# Tuning a minibinder against protein-L-isoaspartate O-methyltransferase

The target is a bacterial protein-L-isoaspartate O-methyltransferase.

Target sequence: MTDYSQSRRKMVDNQLRTNDVTDHRILDAMEAIPRERFVPASKKAIAYIDEDLPVGPADCGRVLMKPHIFGKLVQLAEIREDHVVLVVGAGAGYSAAVLSNLAASIVALEENEDLVKSATDVLVDLGIENAVVVDGPLVKGYASEGPYDVIFVDGAVETLPSVLTDQLKPLGRLVVVEGQGGAGVARLYQKSGEAVSSRFGFNAAAGLLPGFAAAEEFVF

Starting binder: MTESDREAREAAERRIGAALAERMERVGGDLRRLLEALRREGPEIAQDPHERVRLSRAMSALRRALR

All structures and binding outcomes here are computed predictions, with nothing measured at the bench.

## Round 1: R57F

R57, on the binder's third helix, hydrogen-bonds to target S105 and forms a salt bridge with target E145. Binding-wise, the R57F variant is predicted to be greatly improved, and it becomes the current lead.

F57 trades those polar bonds for contact with target V84, S105 and V107, while binder S60 gains a hydrogen bond to target S105. The flat ring probably lies well across these strand residues.

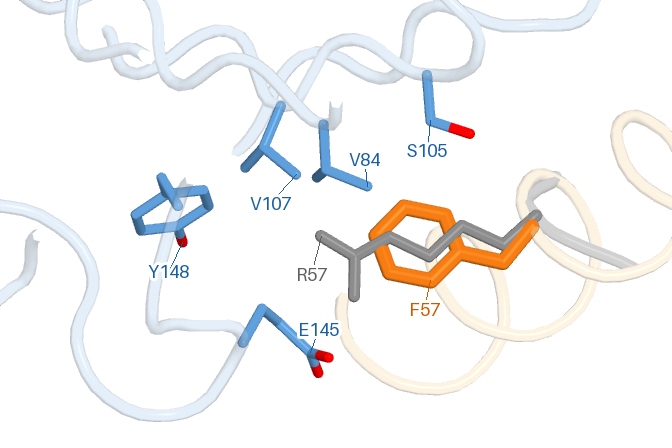
R57F near target V84, S105, V107 and E145, with the old side chain gray, the new one orange and target residues blue. The close-ups each come from a single predicted structure, whose polar contacts are dashed; only those that persist from model to model count as bonds in the text.

## Round 2: D5E/V53I/R54Q

Binder D5, on the first helix, grazes target S144. V53 rests against target V132 and E145, and R54 pairs with that glutamate. The swaps render the binder less sticky in the prediction and are dropped.

E5 remains peripheral, I53 additionally reaches target V107, V134 and Y142, and Q54 replaces the salt bridge with a hydrogen bond. These contacts do not single out a cause.

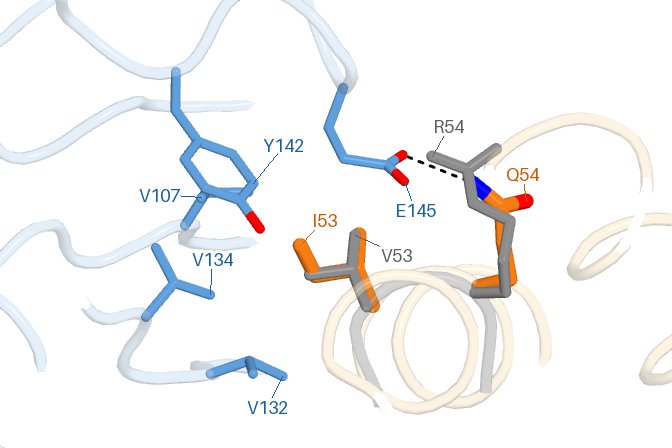
V53I and R54Q beside target V107, V132, V134, Y142 and E145.

## Round 3: V53I/F57Y/R64A

Binder V53 meets target V132 and E145, F57 covers target V84, S105 and V107, and R64 leans on target D82. Variant V53I/F57Y/R64A is modelled as an improved binder and becomes the current lead.

I53 picks up target V107 as Y57 lets go of it, and A64 makes no lasting contact. Isoleucine's extra carbon may fill the valine patch better, but no swap can be credited alone.

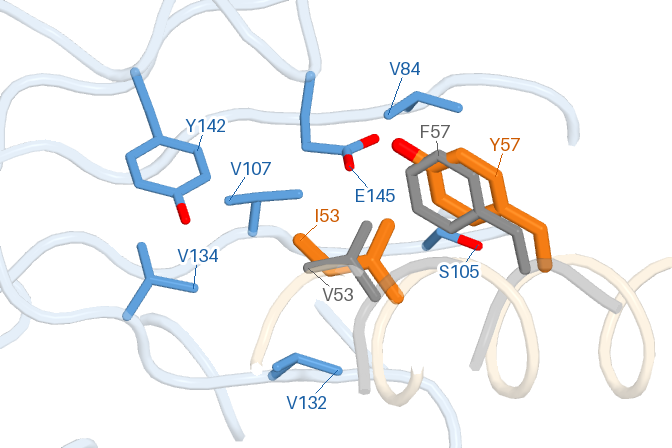
V53I and F57Y among target V84, S105, V107, V132 and E145.

## Round 4: M1Q/I53N/Y57I

The binder's terminal M1 touches target S144, I53 sits against target V107, V132 and E145, and Y57 lies on target V84 and S105. The swaps leave the predicted hold on the target far looser and are discarded.

The binder can no longer be placed reliably. Polar asparagine probably suits the valine patch poorly, and losing the ring at 57 may also hurt.

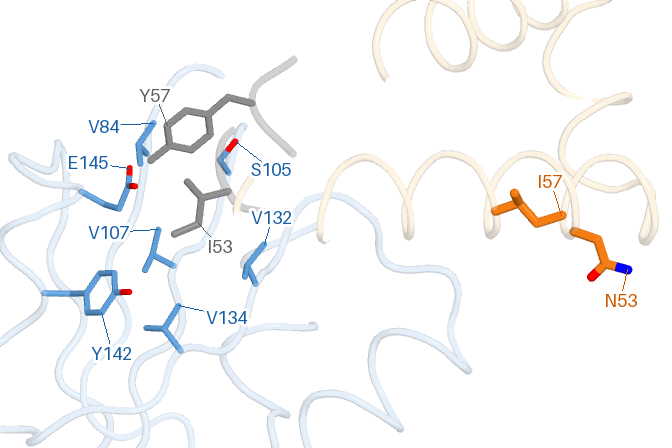
I53N and Y57I, overlaid on the earlier pose, near target V84, S105, V107 and V132.

## Round 5: R54Q/Y57R

Binder R54 forms a salt bridge with target E145, while Y57 contacts target V84 and S105. It would seem that R54Q/Y57R leaves predicted affinity higher, making this the current lead.

Q54 hydrogen-bonds to target E145. R57 recovers its bonds to target S105 and to the side chain and backbone of target E145, and I53 gains target Y142. Perhaps the glutamate is best served by an arginine at 57 with a neutral partner at 54.

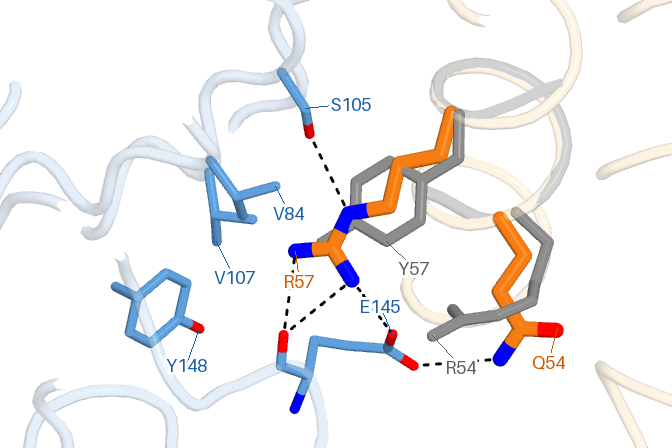
R54Q and Y57R beside target V84, S105, V107, E145 and Y148.

## Round 6: R63N

R63, late in the binder's third helix, makes a salt bridge with E129 in a target loop. Binding-wise, the R63N variant is predicted to be severely impaired, so the current lead stands.

No dependable binding arrangement emerges. Asparagine is short and neutral, which suggests that this position needs arginine's reach, its charge or both.

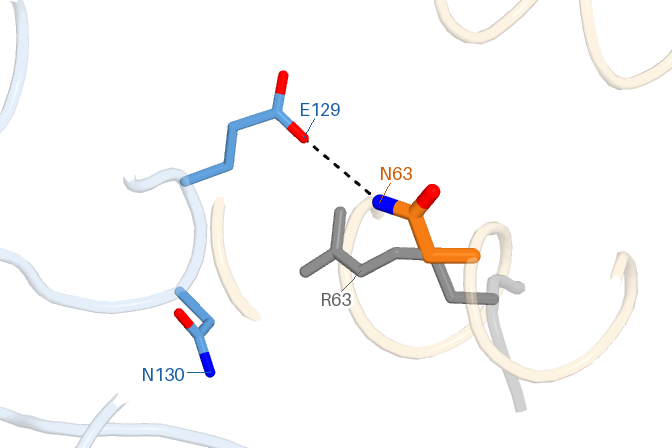
R63N near target E129 and N130.

## Round 7: I53V/S60G

Binder I53 nestles among target V107, V132, Y142 and E145, and S60 hydrogen-bonds to the backbone of target A104. The pair is expected to render the binder much less sticky and is not kept.

V53 loses target Y142 and G60 only brushes target N130, although new hydrogen bonds form elsewhere. Glycine lacks serine's hydroxyl and tends to destabilize helices, so either swap could contribute.

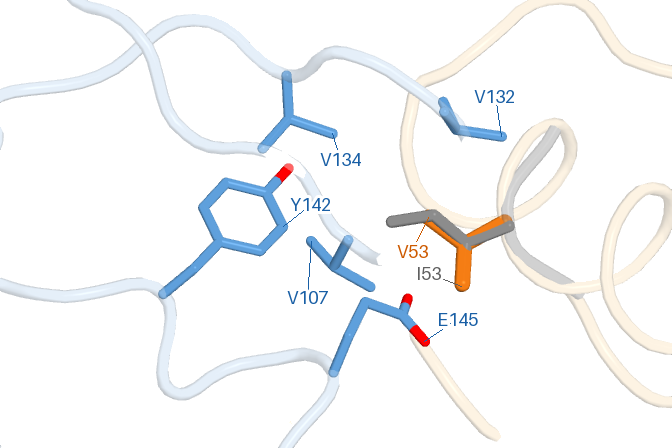
I53V among target V107, V132, V134, Y142 and E145.

## Round 8: R57I

In the current lead, R57 links target S105 and E145. Variant R57I behaves in the prediction as a badly compromised binder, and arginine stays.

The binder's position becomes uncertain. Isoleucine branches close to the backbone, and it probably supplies neither arginine's polar reach nor the broad face of a ring.

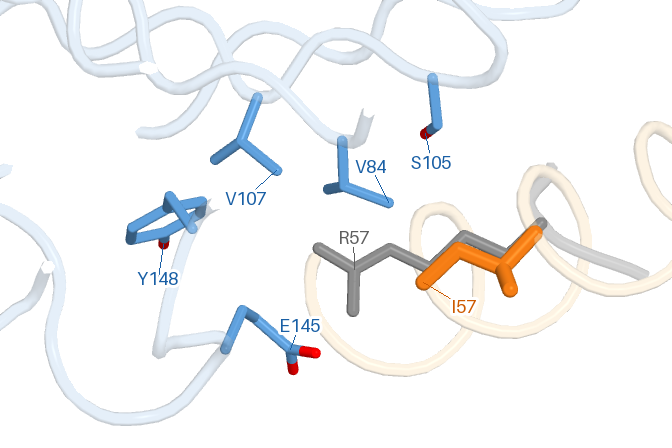
R57I near target V84, S105, V107 and E145.

## Round 9: R57L

Leucine now replaces the same binder arginine, the partner of target S105 and E145. R57L leaves the computed hold far looser than the current lead's and is rejected.

Again there is no trustworthy placement, so moving the branch outward is no remedy. Since phenylalanine helps in round 1, albeit with different neighbors, shape seems to matter beyond hydrophobicity.

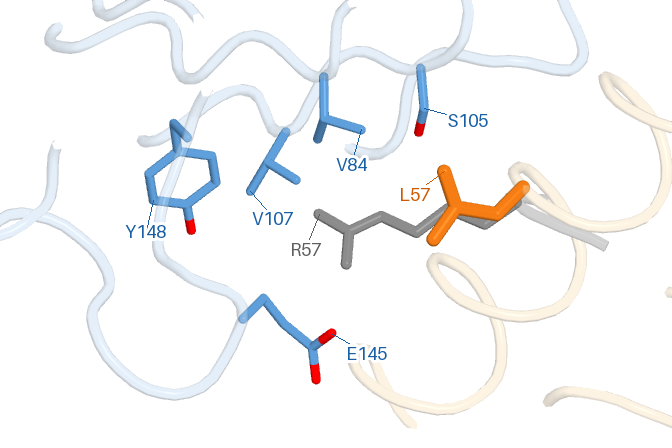
R57L near target V84, S105, V107 and E145.

## Round 10: Q54R/S56T

Binder Q54 hydrogen-bonds to target E145, and S56 to the backbone of target E129. It would seem that Q54R/S56T leaves predicted affinity much lower, and neither swap is retained.

R54 regains its salt bridge, but T56 gives up the backbone bond and rests on target N130. Binder I53 loses target Y142, and R57 no longer lies snugly against target S105. The added bulk at either position may disturb the helix's seating.

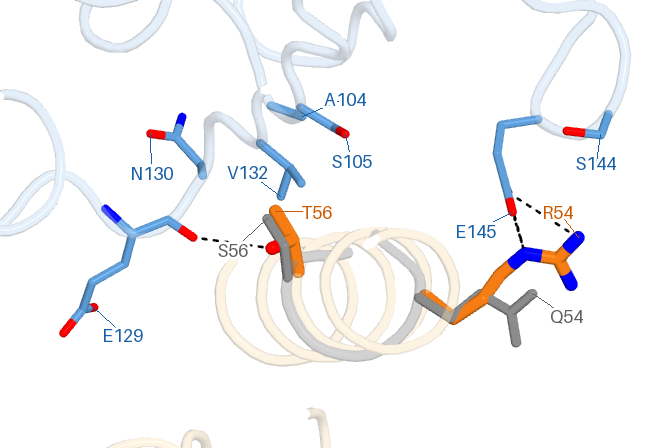
Q54R and S56T beside target S105, E129, N130 and E145.

## Round 11: R39K/M59R

Binder R39, on the second helix, and M59, on the third, both lie against target E129, with R39 forming a salt bridge. Binding-wise, the R39K/M59R variant is computed to be strongly impaired, so the current lead is unchanged.

K39 keeps contact but loses the bridge, while R59 forms one and also bonds to that glutamate's backbone. Binder I53 slips off target Y142. A charge pair apparently cannot simply be relocated, though the swaps' separate effects are unknown.

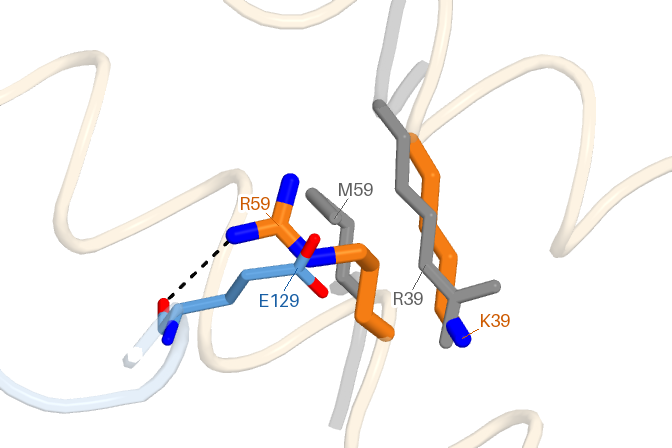
R39K and M59R around target E129.

## Round 12: M59V

Binder M59 lays its flexible side chain along target E129. M59V renders the modelled binder less sticky, and methionine stays.

V59 scarcely reaches the glutamate, and a new salt bridge from binder R67 to target E81 does not make up the difference. Valine is probably too short here.

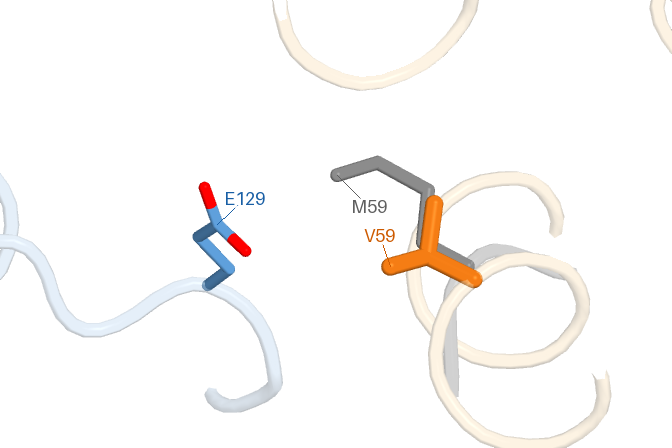
M59V beside target E129.

## Round 13: R9L/S56K/R57Y

R9, on the binder's first helix, bonds to the backbone of target S144 and touches target E145. S56 bonds to the backbone of target E129, and R57 engages target S105 and E145. Variant R9L/S56K/R57Y is predicted to be a heavily compromised binder and is set aside.

The complex is too uncertain to read contacts from. Tyrosine at 57 is tolerated in round 3, so suspicion falls on the long lysine, the loss of R9 or the combination.

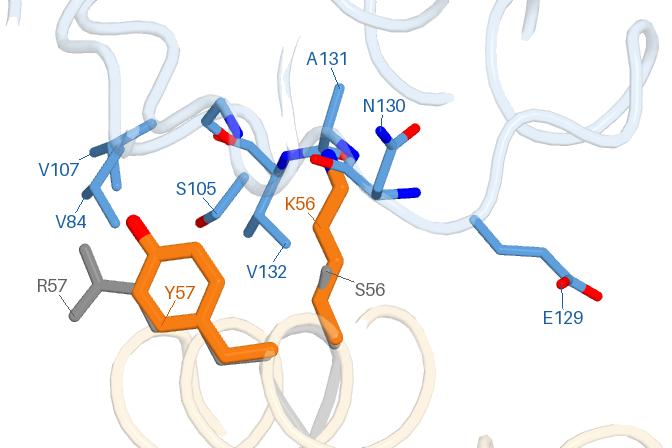
S56K and R57Y, overlaid on the earlier pose, near target V84, S105, V107, E129 and N130.

## Round 14: R39D

Binder R39 presents its positive charge to target E129. R39D leaves the expected hold on the target far looser, so arginine is kept.

The binder finds no convincing seat. Aspartate removes the salt bridge and probably repels the glutamate as well.

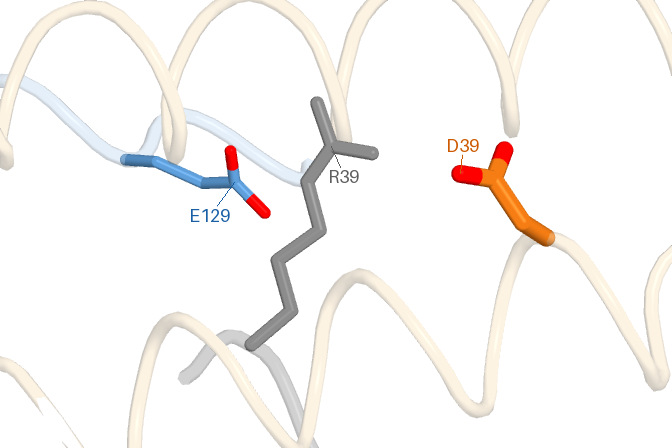
R39D, overlaid on the earlier pose, near target E129.

## Round 15: Q54R/M59L

Binder Q54 hydrogen-bonds to target E145, and M59 flanks target E129. It would seem that Q54R/M59L leaves computed affinity much lower, and the current lead remains.

R54 forms its salt bridge, but L59 has no stable contact and binder R63 loses its bridge to target E129. As in round 10, packing against target Y142 and S105 is lost. That repetition casts suspicion on Q54R beside R57, although it is never tested alone.

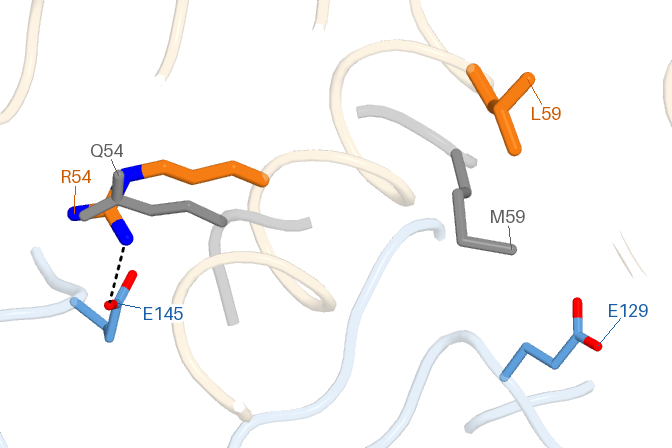
Q54R and M59L near target E129 and E145.

## The resulting design

The best design is the one from round 5. It differs from the start by V53I/R54Q/R64A and is predicted to bind far better, with a confidently modelled interface.

Final binder: MTESDREAREAAERRIGAALAERMERVGGDLRRLLEALRREGPEIAQDPHERIQLSRAMSALRAALR

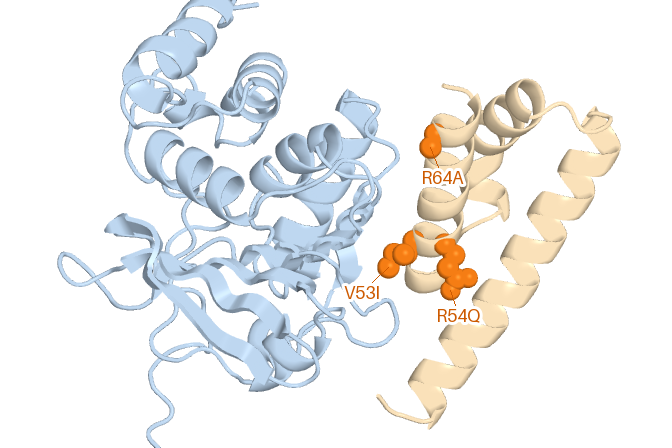
The whole final complex, with the target pale blue, the binder pale orange and the side chains that differ from the start as orange spheres.

## What this target wants

The predictions favor a helix laid across the target's strands, with a hydrophobic center and polar anchors at target E129 and E145. Binder position 53 supplies the center, where isoleucine reaches target V107, V132 and Y142.

Toward target S105 and E145, the favored binder pairing is arginine at 57 with neutral glutamine at 54. An aromatic ring at 57 also does well in designs with arginine at 54. Around target E129, the predictions prefer arginines at binder positions 39 and 63 and a long, flexible methionine at 59. Small serines at 56 and 60 bond to the target's backbone, though they are only changed alongside other swaps.

The clearest things to avoid in the binder are isoleucine or leucine at 57, an acid at 39, and short replacements at 59 or 63. Combined swaps also caution against a polar residue at 53, bulk at 56, glycine at 60, and arginines at both 54 and 57. An added salt bridge does not ensure better predicted binding, especially when existing packing is lost.